Side-chain requirements for a minibinder against bacterial S-adenosylmethionine decarboxylase

A tyrosine on a helix, close to the open edge of a β-strand, was the most distinctive residue of the site examined here. The target was the bacterial S-adenosylmethionine decarboxylase proenzyme, the precursor of an enzyme of polyamine synthesis, and the binder was a 90-residue miniprotein. Every structure, and every gain, loss or lack of change described below, was estimated by computation and not measured.

Target sequence: MDALGAHLLLELKECDAELLNDLDCVREVLMRAANESGATVVGDTFYKFQPIGVTGIVAIAESHIGIHTWPEYSYAAADIFTCGESLRPYRAAEMIIQGLRCGEPSITEIKRGIVVPRTVAVGLR

Starting design: GIIEQEVILEGKLIIDINNEGKPMLLVRDEDGNLLRITDKDVIAKLKALKKELRKTGKTARVRFYAEPDDDEDDPDFDYRALEVEVLEIQ

Predicted structure:
């Protein structure tokens, strides 16, 4: 069973709240994670909310890495979506967990693009 | 072949993964290698250890028995754990 990609949903609990509210720190952590995954970064956008919080996305050639932080809860929700066999999304996830000093991390992996194989014998053409 | 690796663990270093309903754990060793744990009995041992370490704030020295994770289609992991032995909790 082939999937086109893997989607990691990160629950980042008990992170360092000051880091979660620091746009430059959050951006640096995600950019390092993208590089360590073997991805080619094609762009990024980050926004600092008032009074608190950061949201951001790093676009990579086959997908993205996204995050939204709630420093008031010491929590962030992040996701890593990769399409390609040579990428290392769990390496990226571990780097994000470390970089934000997350005390209670967890990851859910969902396979994306599970398509029903089609052959000429199925006759759907 | 099978290798032995000793790792110092805190509860937060044992990362819970839900892989499409299948539990898995992730541990990083002292050299930066990623160990995945998919064996049901090893998962149970490490989840119990994780719970104790988080409750007490202690660390554990453990020994993993592992093999290279040489799946070319999934290069994310360096080793697959076959067994774990808790050596010391402090």
């Amino acid at each position: 069973m082939d999937a086109l990609g893997a989607h990691l949903l990160l629950e980042l609990k008990e992170c360092d709240a000051e880091l979660l509210n620091d746009l430059d720190c959050v951006r640096e952590v995600l950019m390092r994670a993208a590089n360590e995954s073997g991805a080619t970064v094609v762009g990024d956008t980050f926004y600092k909310f008032q009074p608190i919080g950061v949201t951001g996305i790093v676009a990579i050639a086959e997908s993205h890495i996204g995050i939204h932080t709630w420093p008031e809860y010491s929590y962030a929700a992040a996701d890593i979506f990769t399409c390609g066999e040579s990428l290392r999304p769990y390496r990226a996830a571990e780097m994000i967990i470390q970089g934000l000093r997350c005390g209670e991390p967890s990851i859910t992996e969902i396979k994306r693009g599970i398509v029903v194989p089609r052959t000429v014998a199925v006759g759907l053409r | 072949g099978i290798i032995e690796q000793e790792v110092i663990l805190e509860g937060k270093l044992i990362i819970d993964i839900n892989n499409e309903g299948k539990p898995m754990l992730l541990v990083r060793d002292e050299d930066g290698n990623l160990l995945r744990i998919t064996d049901k009995d090893v998962i149970a041992k490490l989840k119990a250890l994780k719970k104790e370490l988080r409750k007490t704030g202690k660390t554990a020295r453990v020994r993993f028995y592992a093999e290279p994770d040489d799946d070319e289609d999934d290069p994310d992991f360096d080793y697959r754990a076959l067994e774990v032995e808790v050596l010391e909790i402090q």

On the target, the helix carried Tyr90, Arg91, Glu94, Ile97 and Gln98, and the strand ran from Gly103 to Lys111. In the starting model, the binder's second strand (residues 15 to 19) paired with this edge through backbone hydrogen bonds to target Ile107 and Glu109. The binder's third and fourth strands and an acidic loop met the helix, while its Arg54 formed salt bridges with target Glu14 and Glu104. Each step applied one or two substitutions to the running best and was compared with it.

1. Substituting binder Leu26 to Glu made the design rank far lower, and the starting design remained the running best. The leucine, on the third strand, had only grazed target Tyr90, yet with glutamate no reliable pose was obtained. A carboxylate is costly to bury, and this one probably lay too close to the aromatic ring and the nonpolar side chains around it.

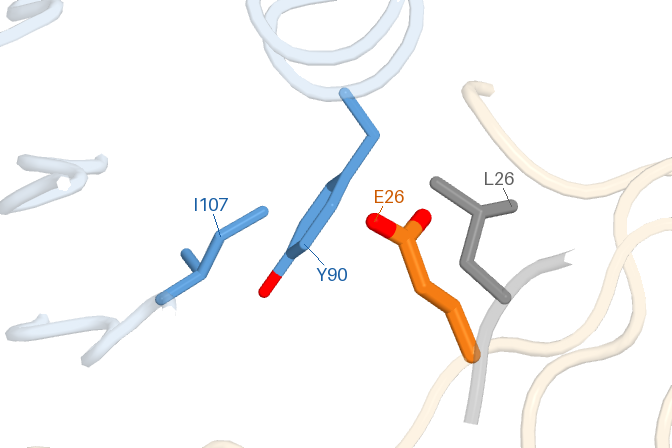
Binder Leu26 to Glu near target Tyr90 and Ile107, with the old side chain in gray, the new one in orange and target residues in blue. The close-ups each come from a single predicted structure, whose polar contacts are dashed; a bond that most other predictions lack is treated as absent in the text.

2. With binder Lys12 to Asn and Leu13 to Lys, the modelled interface improved, and this design became the running best. In this loop, Lys12 had simply rested on target Gly103. Asn12 kept that contact, hydrogen bonded to the backbone of target Cys102, and bonded through its own backbone to target Gln98. Lys13 packed against Gln98, whereas the leucine had no steady partner. Binder Ile15 also gained contact with target Glu94, and Leu26 with Tyr90. Polar residues plausibly suited this end of the helix, although the two contributions could not be separated.

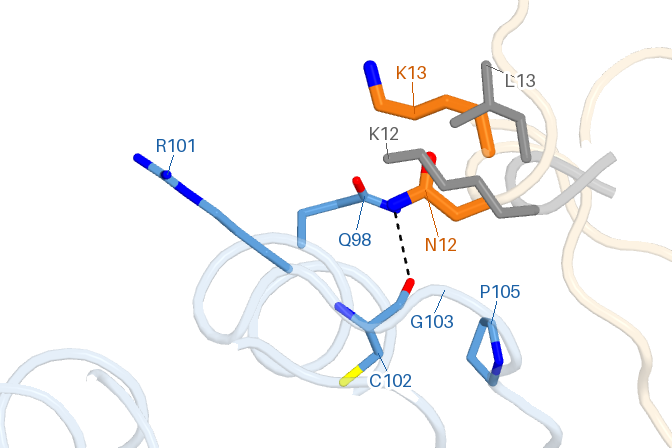
Binder Lys12 to Asn and Leu13 to Lys, with target Gln98, Cys102 and Gly103.

3. Binder Ile15 to Leu, combined with Asp73 to Trp, ranked far lower and was discarded. The isoleucine had packed against target Glu94, Ile97 and Ile107, but leucine reached only Ile97. The tryptophan gave a previously unengaged loop position contacts with the target's first three residues and Lys111, while binder Gly32 and Leu34 lost hold of target Arg91. Either a poorer fit between helix and strand or displacement by the bulky indole could have been responsible.

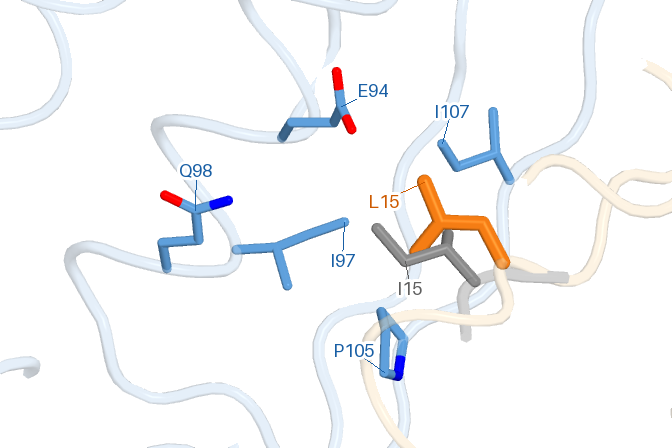
Binder Ile15 to Leu, with target Glu94, Ile97 and Ile107.

4. The modelled interface deteriorated when binder Arg28 to Asn was paired with Gly32 to Glu, and neither was kept. On the third strand, the salt bridge from position 28 to target Glu94 became a hydrogen bond. On the fourth, Glu32 formed a salt bridge with target Arg91 in place of the glycine's backbone bond. Glycine may have allowed a backbone shape that glutamate disfavored, but neither substitution was tested alone.

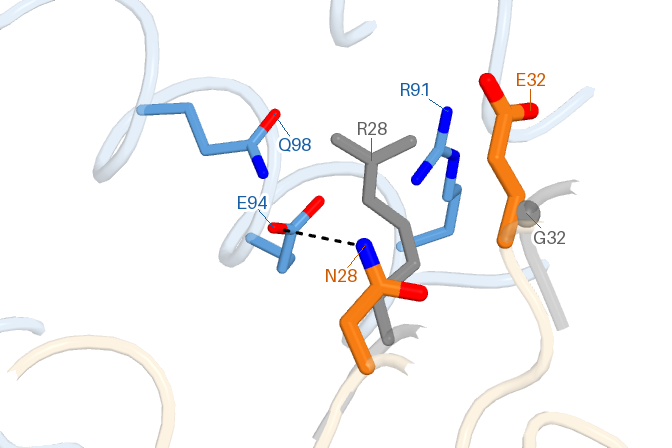
Binder Arg28 to Asn and Gly32 to Glu, with target Arg91 and Glu94.

5. Binder Asn18 to Glu together with Pro75 to Ile left the ranking essentially unchanged, so the running best stood. Glu18 lost the packing on target Thr108 but preserved the backbone bonds to Ile107 and Glu109, which do not require a particular side chain. In the loop, Ile75 traded a backbone bond to target Arg88 for packing on Ser86 and Arg88. Binder Glu20 lost its bonds to the target backbone, while Asn19 gained a hydrogen bond to target Glu109.

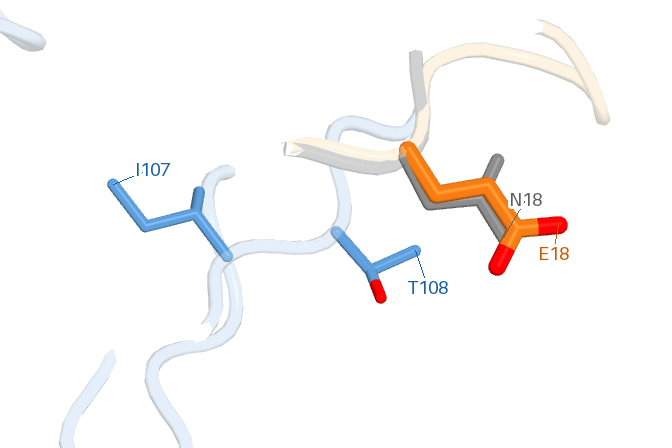
Binder Asn18 to Glu, with target Ile107 and Thr108.

6. Shortening binder Ile17 to Val made no appreciable difference and was not adopted. Both side chains packed on target Tyr90 and Ile107, and binder Met24 now also touched the tyrosine. Valine retains the β-branched, nonpolar character that suits a strand, which probably explained the tolerance.

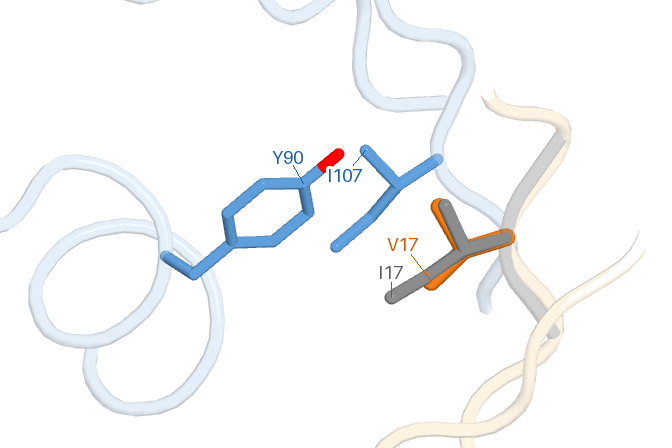
Binder Ile17 to Val, with target Tyr90 and Ile107.

7. The design carrying binder Glu20 to Ala and Leu26 to Arg ranked far lower and was set aside. No dependable pose remained. Glu20, just beyond the second strand, had bonded to the backbone of target Glu109 and Lys111, and Leu26 had packed on target Tyr90 and Glu94. Together with step 1, this suggested that position 26 accepted neither sign of charge, although the alanine may have contributed.

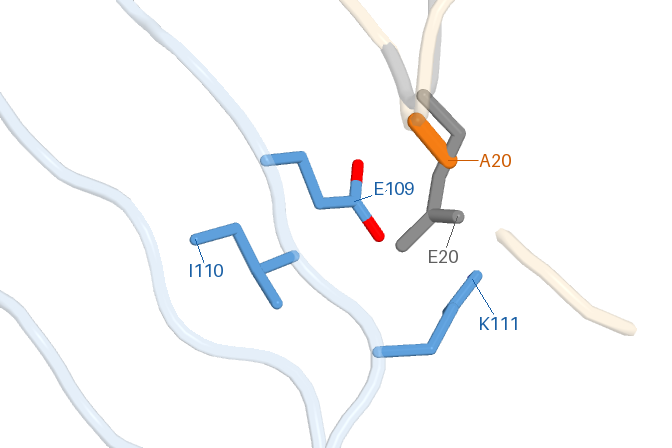
Binder Glu20 to Ala, with target Glu109, Ile110 and Lys111.

8. Tested alone, binder Pro75 to Ile ranked about level with the running best, which was retained. As in step 5, packing on target Ser86 and Arg88 replaced the backbone bond to Arg88, and this time binder Ile15 lost contact with target Glu94. The loop apparently did not depend on proline's rigidity here.

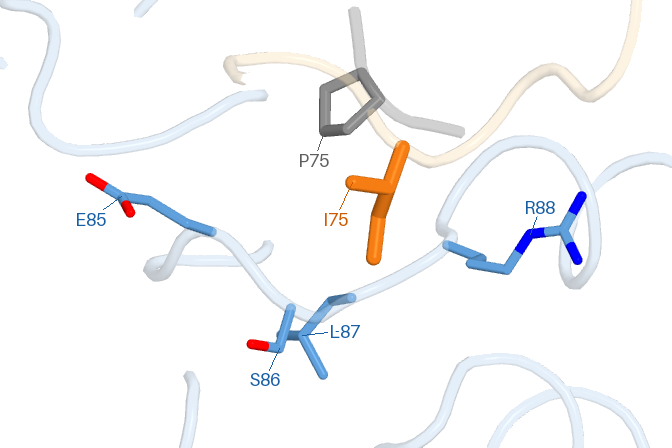
Binder Pro75 to Ile, with target Ser86 and Arg88.

9. Binder Asp16 to Pro ranked higher and was carried forward as the running best. This second-strand position kept its backbone hydrogen bond to target Ile107, which proline can accept through its carbonyl despite lacking an amide hydrogen. The ring added packing on target Ser106, and binder Ile15 gained contact with Pro105. Proline often disrupts strands, but here it may have held the backbone in a shape suited to pairing.

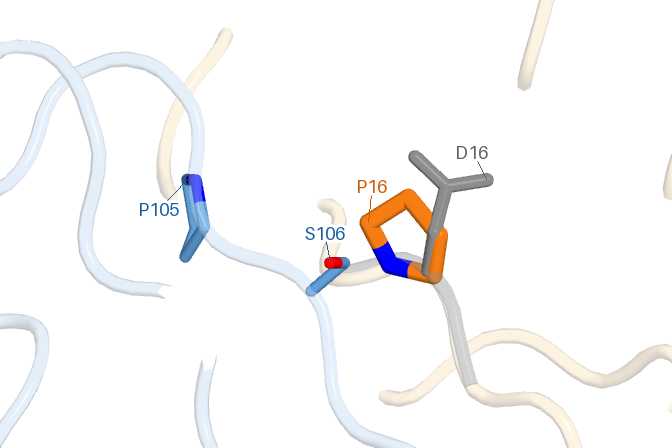
Binder Asp16 to Pro, with target Pro105 and Ser106.

10. Truncating binder Arg28 to Ala had a neutral effect, and the arginine stayed. Alanine still packed against target Glu94 but could not form the salt bridge. That ion pair therefore seemed to contribute little, as is common where water competes for both charges.

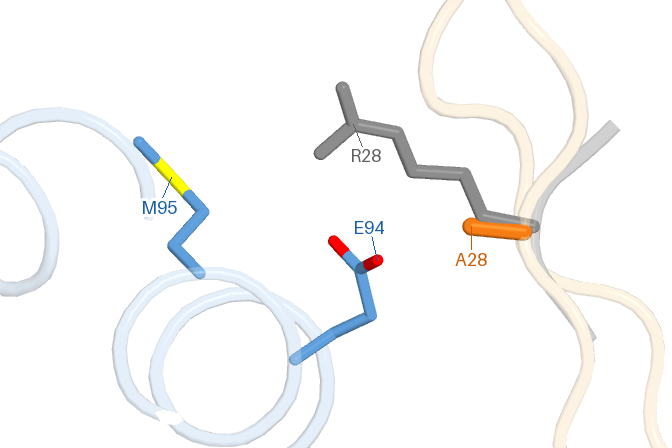
Binder Arg28 to Ala, with target Glu94 and Met95.

11. After binder Asn12 to Leu, the modelled interface deteriorated, and the asparagine was retained. Leucine kept the backbone bond to target Gln98 and packed on Arg101, but lost the hydrogen bond to Cys102 and the contact with Gly103. Binder Glu20 also came away from the target strand, and a new salt bridge from binder Glu10 to target Arg101 did not compensate. The result pointed to a preference for a small polar side chain able to bond to the target backbone.

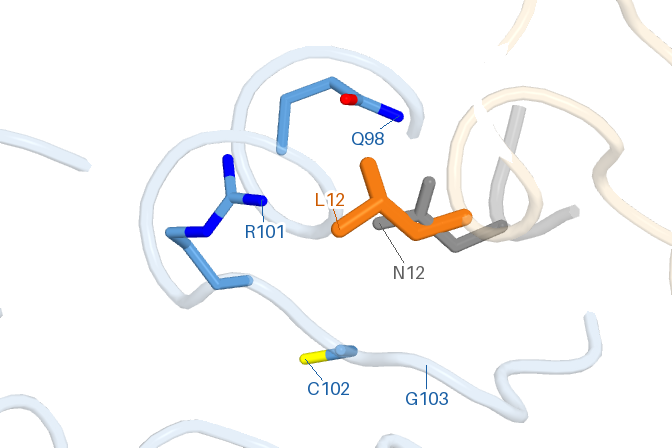
Binder Asn12 to Leu, with target Gln98, Arg101, Cys102 and Gly103.

12. Binder Arg54 to Ala with Asp76 to Asn ranked lower, leaving the running best in place. From the binder's helix, the arginine had formed salt bridges with target Glu14 and Glu104 and bonded to the backbone of Gly103; alanine merely brushed Glu104. Asn76 preserved the loop's hydrogen bonds to target Arg88 and Tyr90 but lost the salt bridge with Arg88. Reduced charge complementarity was a likely cause, though it could not be assigned to either position.

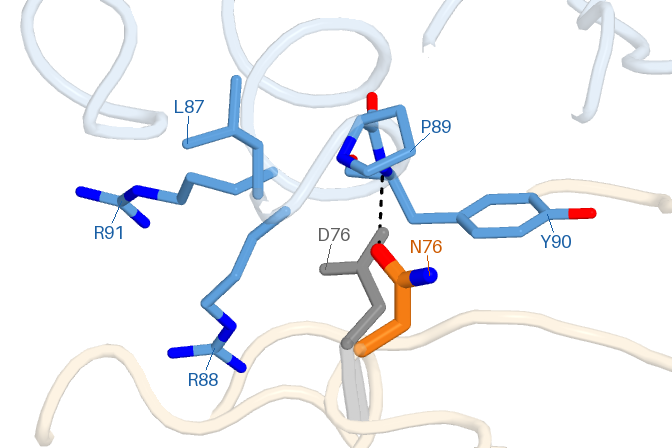
Binder Asp76 to Asn, with target Arg88, Pro89 and Tyr90.

13. The ranking held roughly steady with binder Asn19 to Val and Glu20 to Gln, and neither was carried forward. Asn19 had packed on target Glu109, whereas valine made only glancing contact with it and Tyr90. Gln20 retained the backbone bond to Glu109 and packing on target Lys111, but lost the bond to the Lys111 backbone and the contact with Ile110. A negative charge thus appeared dispensable at this end of the pairing.

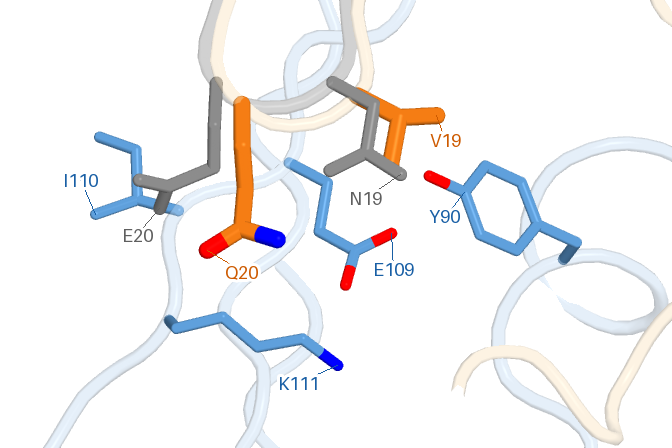
Binder Asn19 to Val and Glu20 to Gln, with target Tyr90, Glu109 and Lys111.

14. Combining binder Asn18 to Glu with Arg28 to Ala produced no clear change, and the running best was kept. Position 18 again maintained its backbone bonds to target Ile107 and Glu109, while position 28 again gave up its salt bridge with Glu94. As in step 5, binder Glu20 lost its bonds to the target backbone without evident cost, so their loss alone was unlikely to explain step 11.

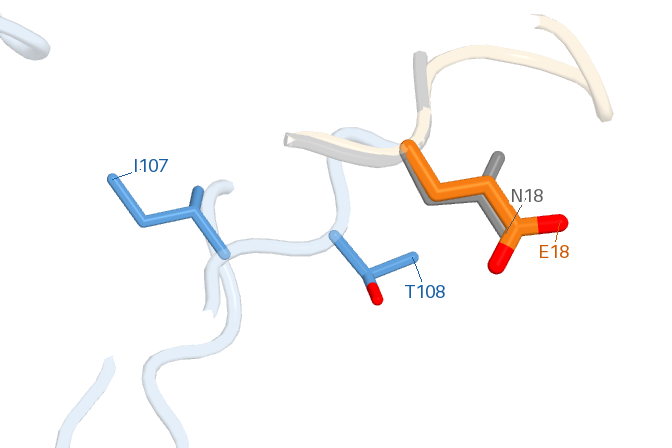
Binder Asn18 to Glu, with target Ile107 and Thr108.

15. Binder Lys13 to Glu and Leu34 to Pro together ranked lower and were dropped. Unlike the lysine, Glu13 had no steady contact with target Gln98. Pro34 still packed on target Tyr90 and Arg91, but binder Ile15 and Arg28 lost contact with target Glu94, and Ile17 with Ile107. Proline may have distorted the fourth strand, or the charge reversal may have loosened the loop.

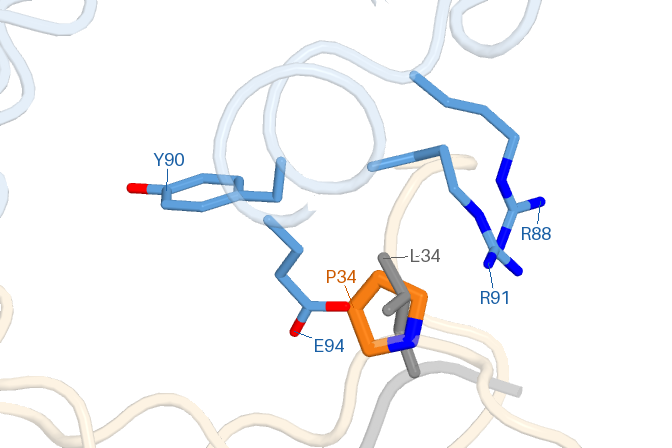
Binder Leu34 to Pro, with target Tyr90, Arg91 and Glu94.

16. Under binder Pro16 to Val and Ile17 to Leu, the modelled interface deteriorated sharply, and both were rejected. Each residue kept its predecessor's partners: target Ser106 and Ile107 for position 16, and Tyr90 and Ile107 for position 17. The losses lay on either side, where binder Ile15 left target Pro105, Asn18 lost its backbone bond to Glu109, and Asn19 lost its packing on that residue. Removing the proline's constraint, the β-branch at position 17, or both may have frayed the pairing.

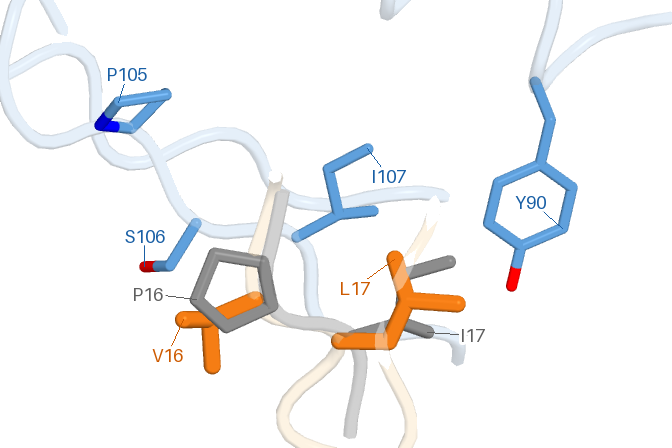
Binder Pro16 to Val and Ile17 to Leu, with target Tyr90, Ser106 and Ile107.

17. Binder Arg28 to Ala with Pro75 to Ile ranked on a par with the running best and did not replace it. The salt bridge to target Glu94 disappeared, as did the backbone bond from binder Gly32 to target Arg91. Ile75 packed on target Ser86, where proline had only skimmed Glu85 and Arg88. Two individually neutral substitutions thus remained neutral together.

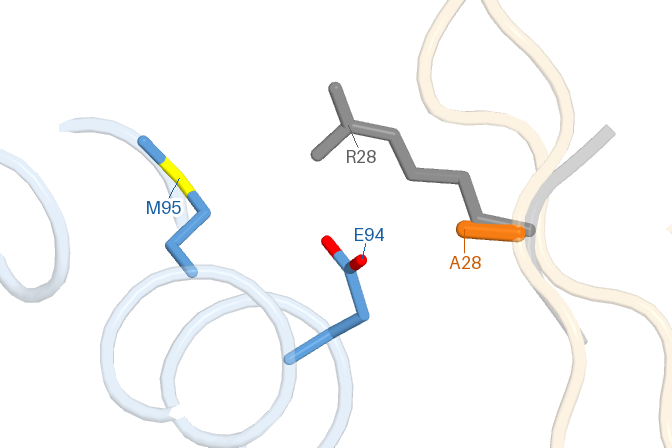
Binder Arg28 to Ala, with target Glu94 and Met95.

18. Changing binder Arg28 to His lowered the ranking, so arginine was kept. Histidine replaced the salt bridge to target Glu94 with a hydrogen bond, as asparagine had in step 4, and binder Ile15 and Leu26 lost contact with Glu94. Since alanine was tolerated, the missing charge was an insufficient explanation. The rigid polar ring may have fitted poorly, but the contacts did not establish this.

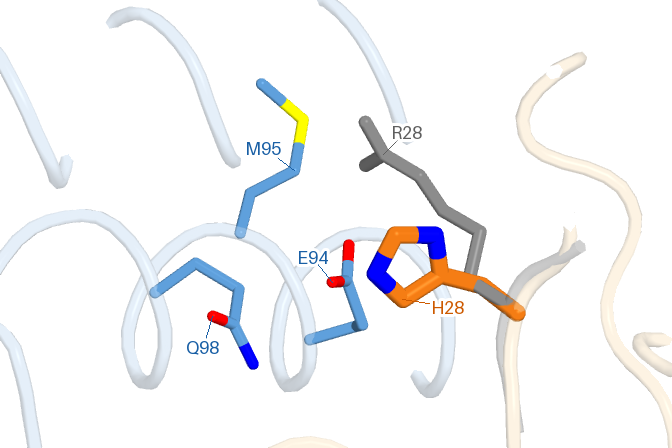
Binder Arg28 to His, with target Glu94, Met95 and Gln98.

19. Binder Arg28 to Ala alongside Ala81 to Val left the ranking much as it was, and neither was adopted. Position 81, on the sixth strand, had no steady target contact in either form. Ala28 packed on target Glu94 without a salt bridge, while binder Ile15 and Leu26 lost contact with it. The same losses had accompanied histidine, so they could not by themselves account for its lower rank.

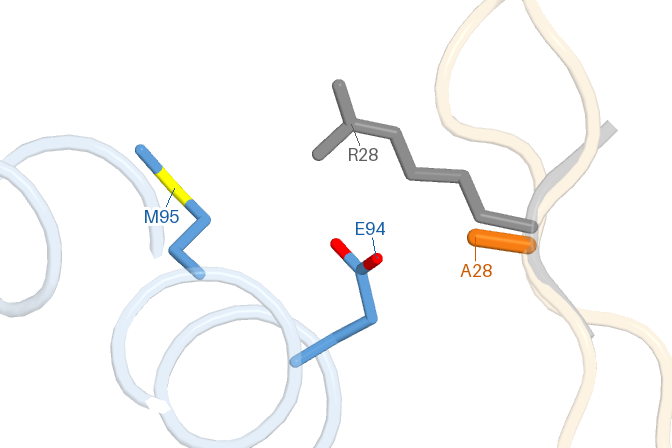
Binder Arg28 to Ala, with target Glu94 and Met95.

The best design overall was that of step 9, which carried Lys12 to Asn, Leu13 to Lys and Asp16 to Pro. It ranked far higher than the starting design, and its interface was predicted with confidence.

Final design: GIIEQEVILEGNKIIPINNEGKPMLLVRDEDGNLLRITDKDVIAKLKALKKELRKTGKTARVRFYAEPDDDEDDPDFDYRALEVEVLEIQ

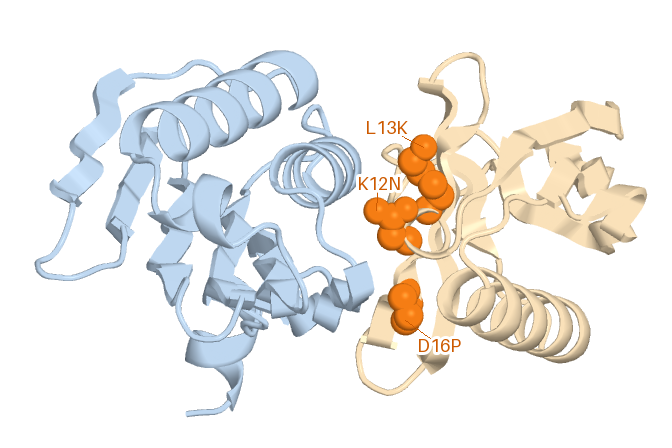
The final complex, with the target in pale blue, the binder in pale orange and the side chains that differ from the start as orange spheres.

The predictions favored a binder that paired its backbone with target Ile107 and Glu109 and covered the adjoining surface of Tyr90, Ile97 and Ile107 with nonpolar side chains. On the binder, this meant isoleucine at position 15, isoleucine or valine at 17 and leucine at 26, with proline at 16 against target Ser106. Near target Gln98 and Cys102, they favored asparagine at binder position 12, accompanied by lysine at 13. Binder Arg54 and Asp76, each facing opposite charges, were best retained, although they were only tested together. Binder positions 18, 19, 20 and 75 accommodated some variation, and position 28 accepted arginine or alanine.

The predictions argued most strongly against a charge at binder position 26, and also against leucine at 12 and histidine at 28. Leucine at 15 or 17, valine at 16, alanine at 20, asparagine at 28, glutamate at 13 or 32, proline at 34 and tryptophan at 73 warranted caution, each having appeared only in a lower-ranking pair of substitutions.